Reading a Nanobody Interface on Acylphosphatase

The surface of acylphosphatase that this nanobody covers is mostly helical, a patch of leucines and methionines bordered by charged side chains. All structures and outcomes here are computed by a model, and none is measured in a laboratory.

Target sequence: MAEQIKSASRERMTILGDVDAVSFVPWIRRHAAKLGLVQTISSTSTGRIELDVAGPVELIDMMEMGCSLGPIDVWVEAIHRAPIKGETG

Starting nanobody: QVQLQESGGGLVQPGGSLRLSCAASGFTISSNGMSWVRQAPGKGLEVVSDINSSGGSTTYADSVRGRFTISRDNAKNTLYLQMNSLKPEDTAVYYCFKPGRQTSGNPEPYRGPGTQVTVSS

Modelled complex:
């Protein structure tokens, strides 16, 4: 658990598409955990999921790819990433 | 042109082993994270394993943890997946992926045509 504290990069990821399946948010949490990223789901609405991810940027790139593939019940049309100031310091 | 070519699939009995290879061209894998992704019959895509550019950070799906090992040989520009203790539920087409940003003007993630792994008694 302590070894999951890594790089200072923190980004907001906005996932757009047919992404309302109830299985998708749990999948997102689990995939981020496997990558060692810290994530916080900040909002969910029809066709839109917004989350903050923190960790090495290379792993955030992998998180984006995983989300674009998603579980079987979703169709991701676009993912936007923006840096977030104020992380750790 | 980025190209990825998977090989090493086949038919094995449960408990068997296979080693998948992914030869990359058009880029150097040493500068990129890489992933193995699989698609079981009638199912969506599942990220099986990730490895960062240095090889210092790896991930595995819970269903394969302890049985599969991702590795890279940067000198051969090749990604590997060692699969041990194979189970029928590991049956899938396995793809090598080069991650990229989907919406920032970067190209889509590249993948190869895949290699079929079938685990059956």
């Amino acid at each position: 658990m302590a070894e999951q504290i890594k790089s200072a990069s923190r980004e907001r990821m906005t996932i757009l598409g047919d992404v309302d399946a109830v299985s998708f948010v749990p999948w997102i949490r689990r995939h981020a955990a496997k990558l060692g990223l810290v994530q916080t789901i900040s909002s969910t609405s029809t066709g839109r999921i917004e989350l903050d991810v923190a960790g090495p940027v290379e792993l955030i790139d992998m998180m984006e790819m995983g989300c674009s593939l998603g579980p079987i019940d979703v169709w991701v049309e676009a993912i936007h990433r923006a840096p977030i100031k104020g992380e750790t310091g | 042109q980025v190209q990825l070519q998977e090989s090493g699939g086949g038919l094995v009995q449960p408990g068997g082993s296979l080693r998948l290879s992914c030869a990359a061209s058009g880029f150097t894998i040493s500068s990129n994270g890489m992933s193995w992704v699989r698609q079981a019959p009638g199912k969506g895509l599942e990220v099986v394993s990730d490895i960062n550019s240095s090889g210092g950070s790896t991930t595995y799906a819970d269903s394969v943890r302890g049985r599969f090992t991702i590795s890279r040989d940067n000198a051969k520009n090749t990604l590997y997946l060692q699969m041990n203790s194979l189970k029928p539920e590991d049956t899938a087409v396995y793809y090598c992926f080069k991650p990229g940003r989907q919406t920032s003007g970067n190209p889509e993630p590249y993948r190869g045509p895949g290699t079929q792994v079938t685990v059956s008694s």

Numbering runs sequentially along each chain, without an antibody scheme. At the start, the binder's framework meets target Arg30, His31 and Leu69, its CDR2 loop meets Lys34, Leu35, Glu58 and Met62, and its CDR3 loop meets Met62, Glu64, Met65 and Leu69. Each step mutates the parent, the best binder so far.

Binder Gly33 and Ser53 both hydrogen-bond to target Glu58. What happens on changing glycine 33 to leucine and serine 53 to aspartate?

Prediction: Binding becomes far less likely, and the model finds no reliable pose. Leucine may crowd Glu58 and aspartate may repel it, but their effects cannot be separated.

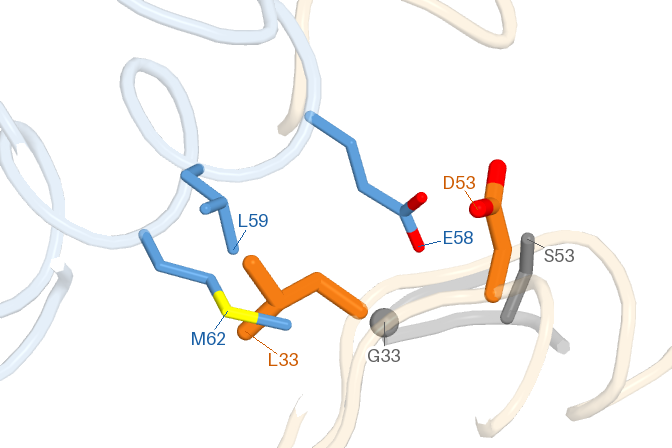
Leu33 and Asp53 are overlaid on the parent's pose near target Glu58, with old side chains gray, new ones orange and target residues blue. These views use one predicted model apiece and draw its polar contacts as dashes; the text follows the consensus of the predictions, so the two can differ.

Ser53 holds target Glu58 through both backbone and side chain. What about serine 53 to asparagine alone?

Prediction: This variant is far less likely to bind and cannot be placed confidently. Asparagine is also polar, but is probably too long for the same hydrogen bonds.

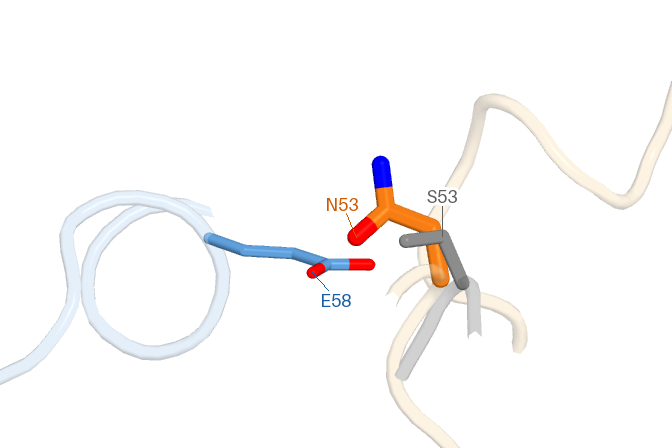
Asn53 is overlaid on the parent's pose beside target Glu58.

Ser57, in CDR2, has no consistent contact with the target. How does serine 57 to threonine fare?

Prediction: The design is more likely to bind and becomes the parent. Thr57 rests against target Leu35, suggesting that its added methyl group finds a nonpolar partner.

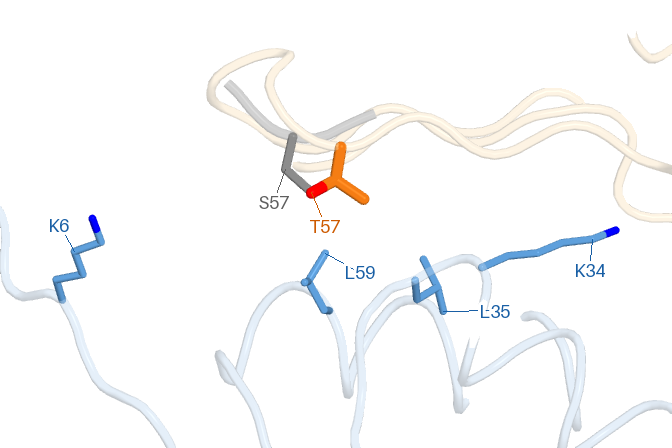
Serine 57 to threonine is shown with target Lys34, Leu35 and Leu59.

Nearby, binder Thr59 lies against target Lys34 and Leu35. What follows from threonine 59 to tyrosine?

Prediction: The model rates binding far less likely and settles on no pose. The aromatic ring may need more room than this helix leaves.

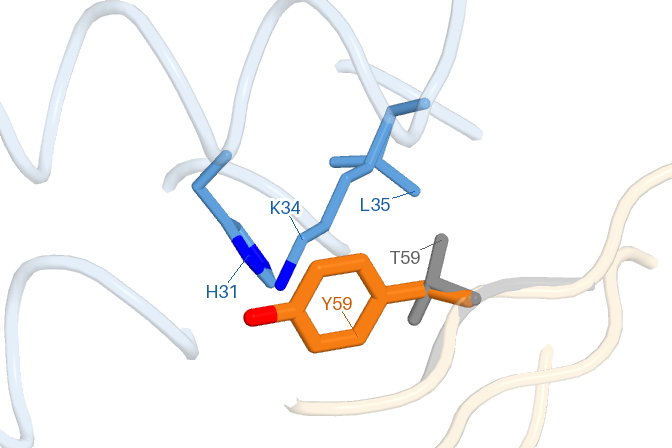
Tyr59 is overlaid on the parent's pose near target His31, Lys34 and Leu35.

In CDR3, Pro99 touches target Asp61, Met62 and Met65, while Gln102 touches Glu64. What if we change proline 99 to leucine and glutamine 102 to arginine?

Prediction: Together they make binding far less likely, with no dependable complex. Losing proline's rigid ring could unsettle the loop, though arginine may contribute.

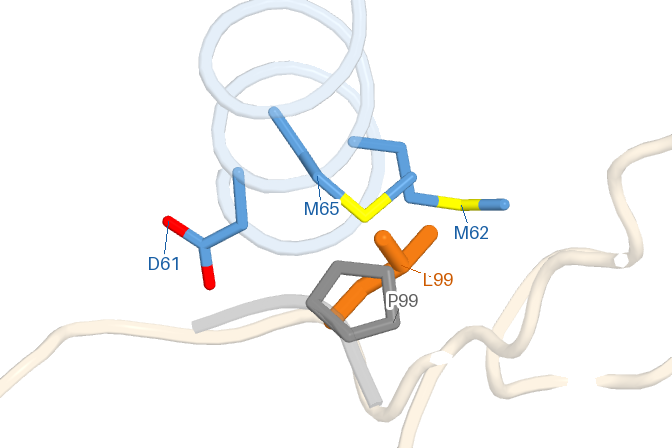
Leu99 is overlaid on the parent's pose near target Asp61, Met62 and Met65.

Return to Thr59 and its target neighbours, Lys34 and Leu35. What does threonine 59 to leucine do?

Prediction: The nanobody is far less likely to bind, and its placement is uncertain. Nonpolar character apparently is not enough, and leucine's longer shape may fit poorly.

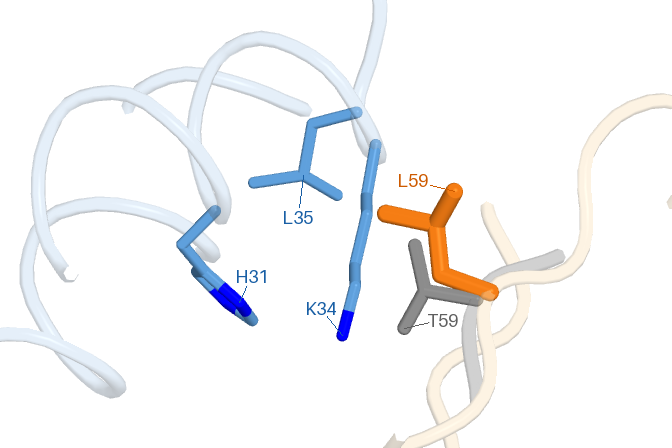
Binder Leu59 is overlaid on the parent's pose near target His31, Lys34 and Leu35.

Pro99 sits on target Asp61, Met62 and Met65, and binder Gly100 grazes Asp61 and Glu64. How about proline 99 to leucine with glycine 100 to aspartate?

Prediction: Binding is far less likely, and no trustworthy pose emerges. Aspartate beside two target acids could be repelled, but the lost proline is also a suspect.

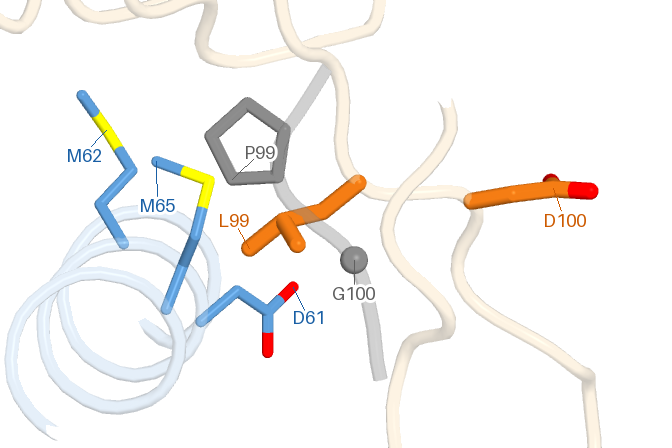
Leu99 and Asp100 are shown with target Asp61, Met62 and Met65.

Binder Arg101 forms a salt bridge with target Glu11 and lies near the like charge of target Arg81, while Gln102 contacts Glu64. What comes of arginine 101 to aspartate and glutamine 102 to tyrosine?

Prediction: The variant is far less likely to bind, with no clear pose. Reversing the charge would forfeit the salt bridge, and tyrosine's bulk may add a cost.

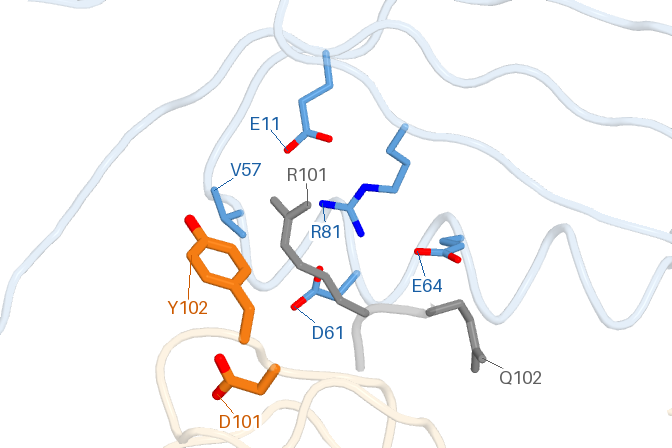
Asp101 and Tyr102 are overlaid on the parent's pose near target Glu11, Glu64 and Arg81.

In CDR3, Phe97 presses on target Met65 and Leu69, and Pro107 makes no lasting contact. What do you expect from phenylalanine 97 to alanine with proline 107 to alanine?

Prediction: Binding is more likely, and both mutations join Thr57 in the parent. Ala97 only brushes Met65 and Leu69, but binder Pro109 now reaches target Leu69, and Thr57 reaches target Leu59. The pair may let the nanobody settle differently, though this step credits neither mutation alone.

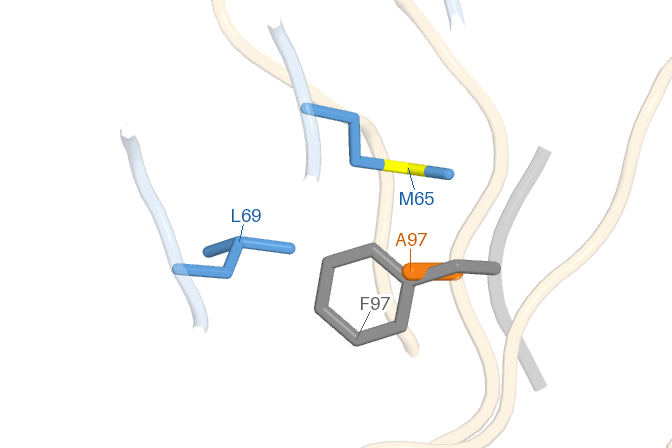
Phenylalanine 97 to alanine is shown with target Met65 and Leu69.

Thr59 still leans on target Lys34 and Leu35. Where does threonine 59 to valine lead?

Prediction: Binding is about as likely as before, so the parent keeps threonine. Valine, nearly the same shape, retains both contacts, which suggests the hydroxyl is dispensable. New CDR3 contacts with target Asp61, Glu64 and Ile79 bring no clear gain.

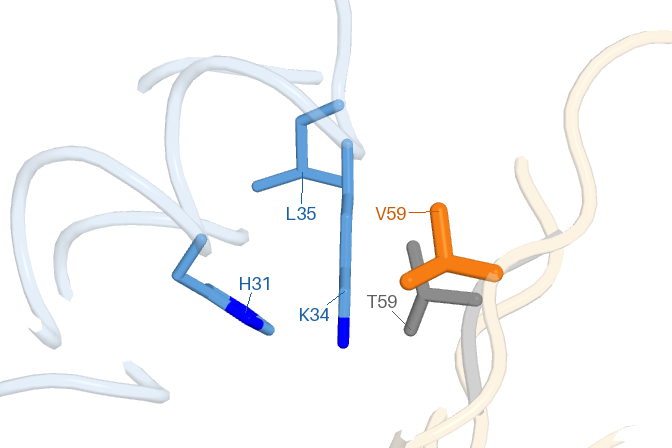
Threonine 59 to valine is shown with target His31, Lys34 and Leu35.

Binder Thr57 now touches target Leu35 and Leu59. What is the effect of threonine 57 to alanine?

Prediction: It leaves the design far less likely to bind. Alanine makes no steady contact, presumably because it is too short to reach either leucine.

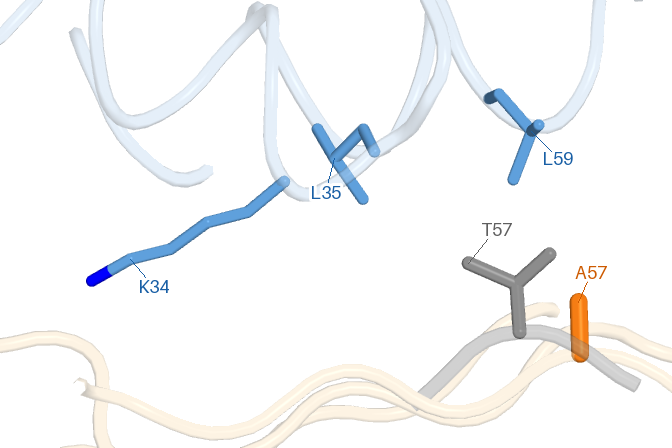
Threonine 57 to alanine is shown with target Lys34, Leu35 and Leu59.

Pro99 rests on target Asp61 and Met65, and Gly105, also in CDR3, skims Ile79 and His80. What of proline 99 to glycine with glycine 105 to leucine?

Prediction: By the model, binding is far less likely and the pose unresolved. One mutation adds backbone freedom and the other removes it, so either might reshape the loop.

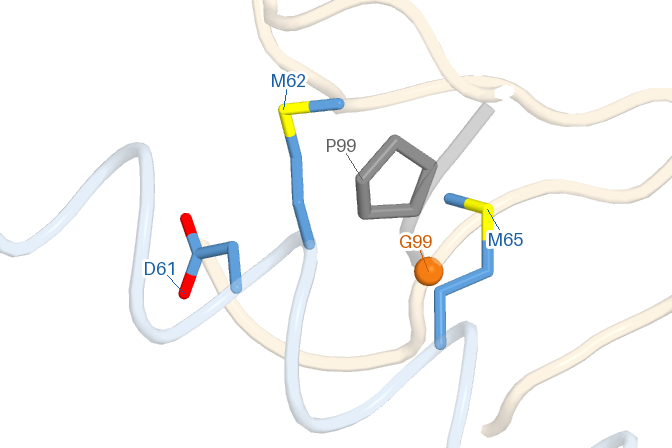
Proline 99 to glycine is shown with target Asp61, Met62 and Met65.

And what about proline 99 to arginine by itself, at that same contact with target Asp61 and Met65?

Prediction: This single mutation makes binding far less likely, with no convincing pose. Although target acids lie nearby, the site seems to prefer proline's compact ring to a long, positive side chain.

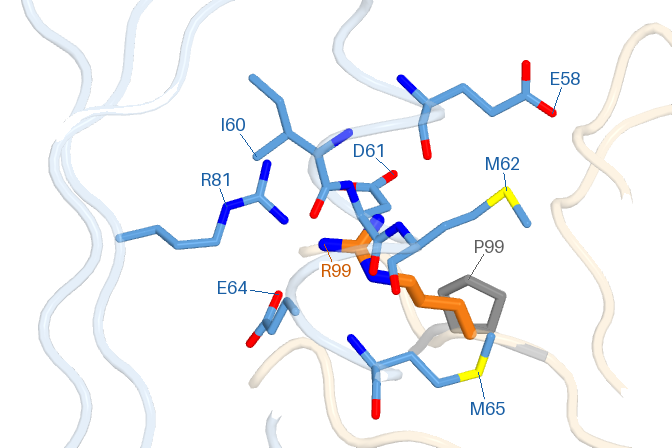
Arg99 is overlaid on the parent's pose near target Asp61, Glu64 and Met65.

Consider Thr57 again, against target Leu35 and Leu59. How does threonine 57 to leucine compare?

Prediction: The variant is more likely to bind and takes over as parent. Leu57 contacts both leucines and probably covers them more fully. The gain comes even though binder Asp50 loses a hydrogen bond to target His31, and Thr59 loses contact with Leu35.

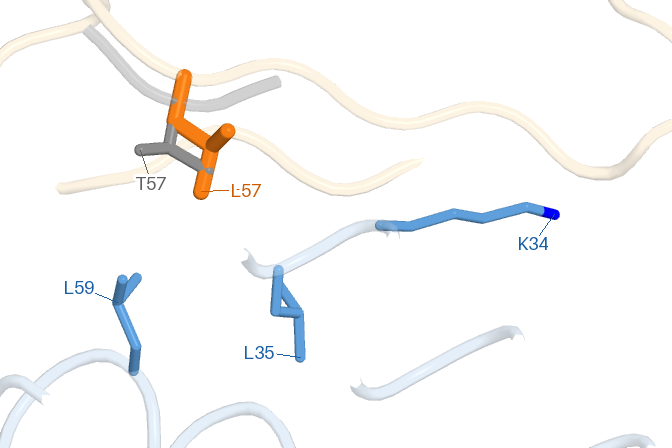
Threonine 57 to leucine is shown with target Lys34, Leu35 and Leu59.

Ala97 lightly touches target Met65 and Leu69. What happens with alanine 97 to phenylalanine, keeping Ala107?

Prediction: Binding becomes less likely, so alanine stays. The ring regains its contacts with Met65 and Leu69, but binder Pro109 leaves Leu69, and Arg101 loses a salt bridge it has formed with target Glu64. Bulk here appears to cost contacts elsewhere in the loop.

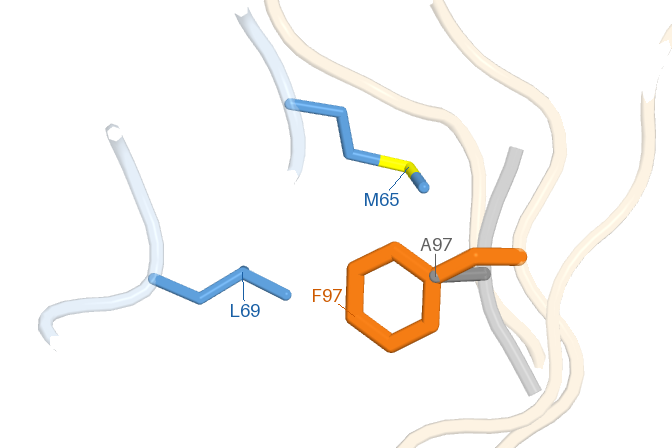
Alanine 97 to phenylalanine is shown with target Met65 and Leu69.

Asn52 in CDR2 just reaches target Glu58, Leu59 and Met62, and Asn106 in CDR3 brushes Ile79 and His80. What about asparagine 52 to phenylalanine with asparagine 106 to threonine?

Prediction: The design is far less likely to bind. Yet Phe52 lies against target Leu35, Leu59 and Met62, and Thr106 against target Ala78. These contacts do not explain the result.

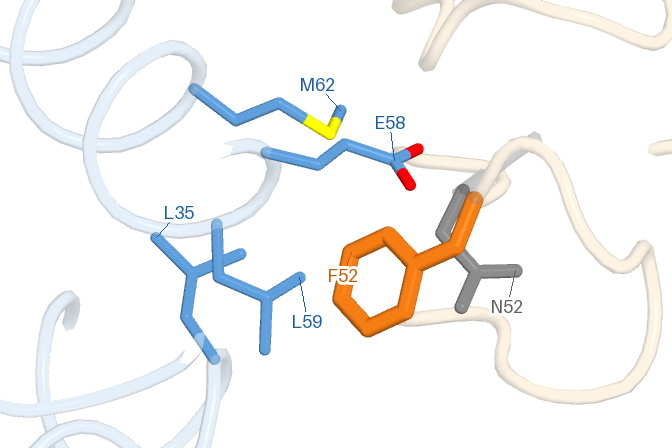
Asparagine 52 to phenylalanine is shown with target Leu35, Glu58, Leu59 and Met62.

Arg101 pairs with target Glu64 and lies against target Arg81 despite their like charges. What does arginine 101 to lysine do?

Prediction: The model finds binding less likely. Lysine keeps the charge but holds no stable contact, so arginine's broad, flat guanidinium group probably matters.

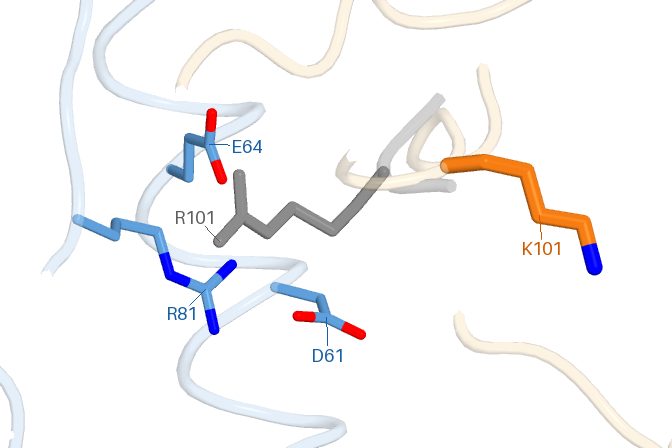
Arginine 101 to lysine is shown with target Asp61, Glu64 and Arg81.

Binder Thr59 now contacts only target Lys34. How does threonine 59 to glutamate turn out?

Prediction: Binding is far less likely. Glu59 still touches Lys34, but binder Asp62 loses its salt bridge to that lysine, and Arg101 loses its bridge to target Glu64. The longer, charged side chain may disturb existing pairings.

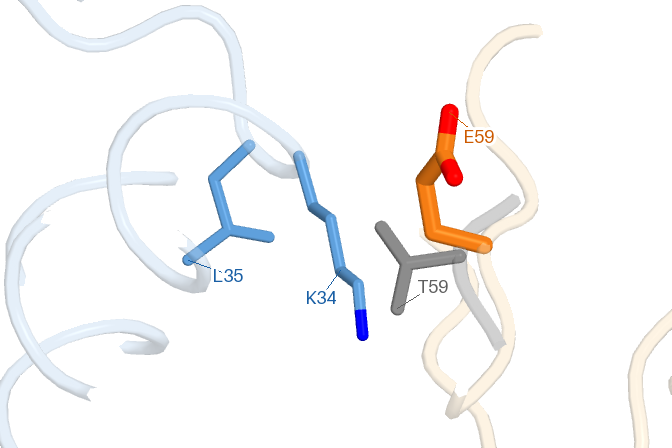
Threonine 59 to glutamate is shown with target Lys34 and Leu35.

The best design in the series carries serine 57 to leucine, phenylalanine 97 to alanine and proline 107 to alanine. By the model, it is far more likely to bind than the start, and its interface is confidently predicted.

Final nanobody: QVQLQESGGGLVQPGGSLRLSCAASGFTISSNGMSWVRQAPGKGLEVVSDINSSGGLTTYADSVRGRFTISRDNAKNTLYLQMNSLKPEDTAVYYCAKPGRQTSGNAEPYRGPGTQVTVSS

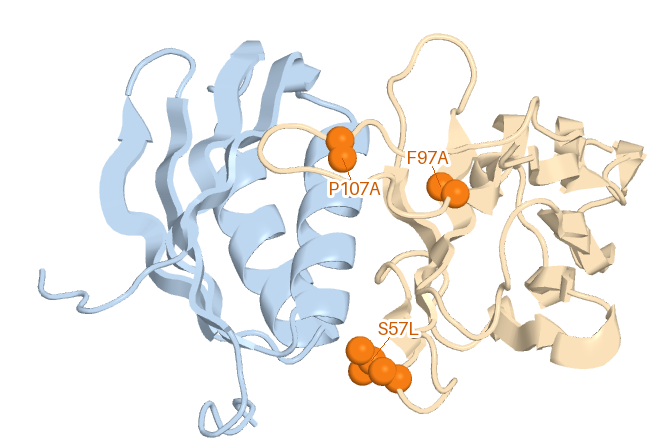
The final complex shows the target in pale blue, the binder in pale orange and the side chains that differ from the start as orange spheres.

What, then, does this target want from a binder? In CDR2, the predictions favor leucine at 57 against target Leu35 and Leu59, a small beta-branched threonine or valine at 59 beside Lys34, and serine at 53 to hydrogen-bond with Glu58. In CDR3, they favor alanine over phenylalanine at 97, proline at 99 against target Asp61 and Met65, and arginine at 101 to pair with Glu64. Ala107 is never tested alone. Binder Val37, Leu45 and Pro109 cover target Leu69, and binder Asp62 pairs with Arg30 and Lys34, though none of these is varied.

The predictions argue against alanine at binder position 57, longer side chains at 53 or 59, and replacing Pro99 or Arg101. Acids placed beside the target's acidic helix also look risky, although that evidence comes only from paired mutations.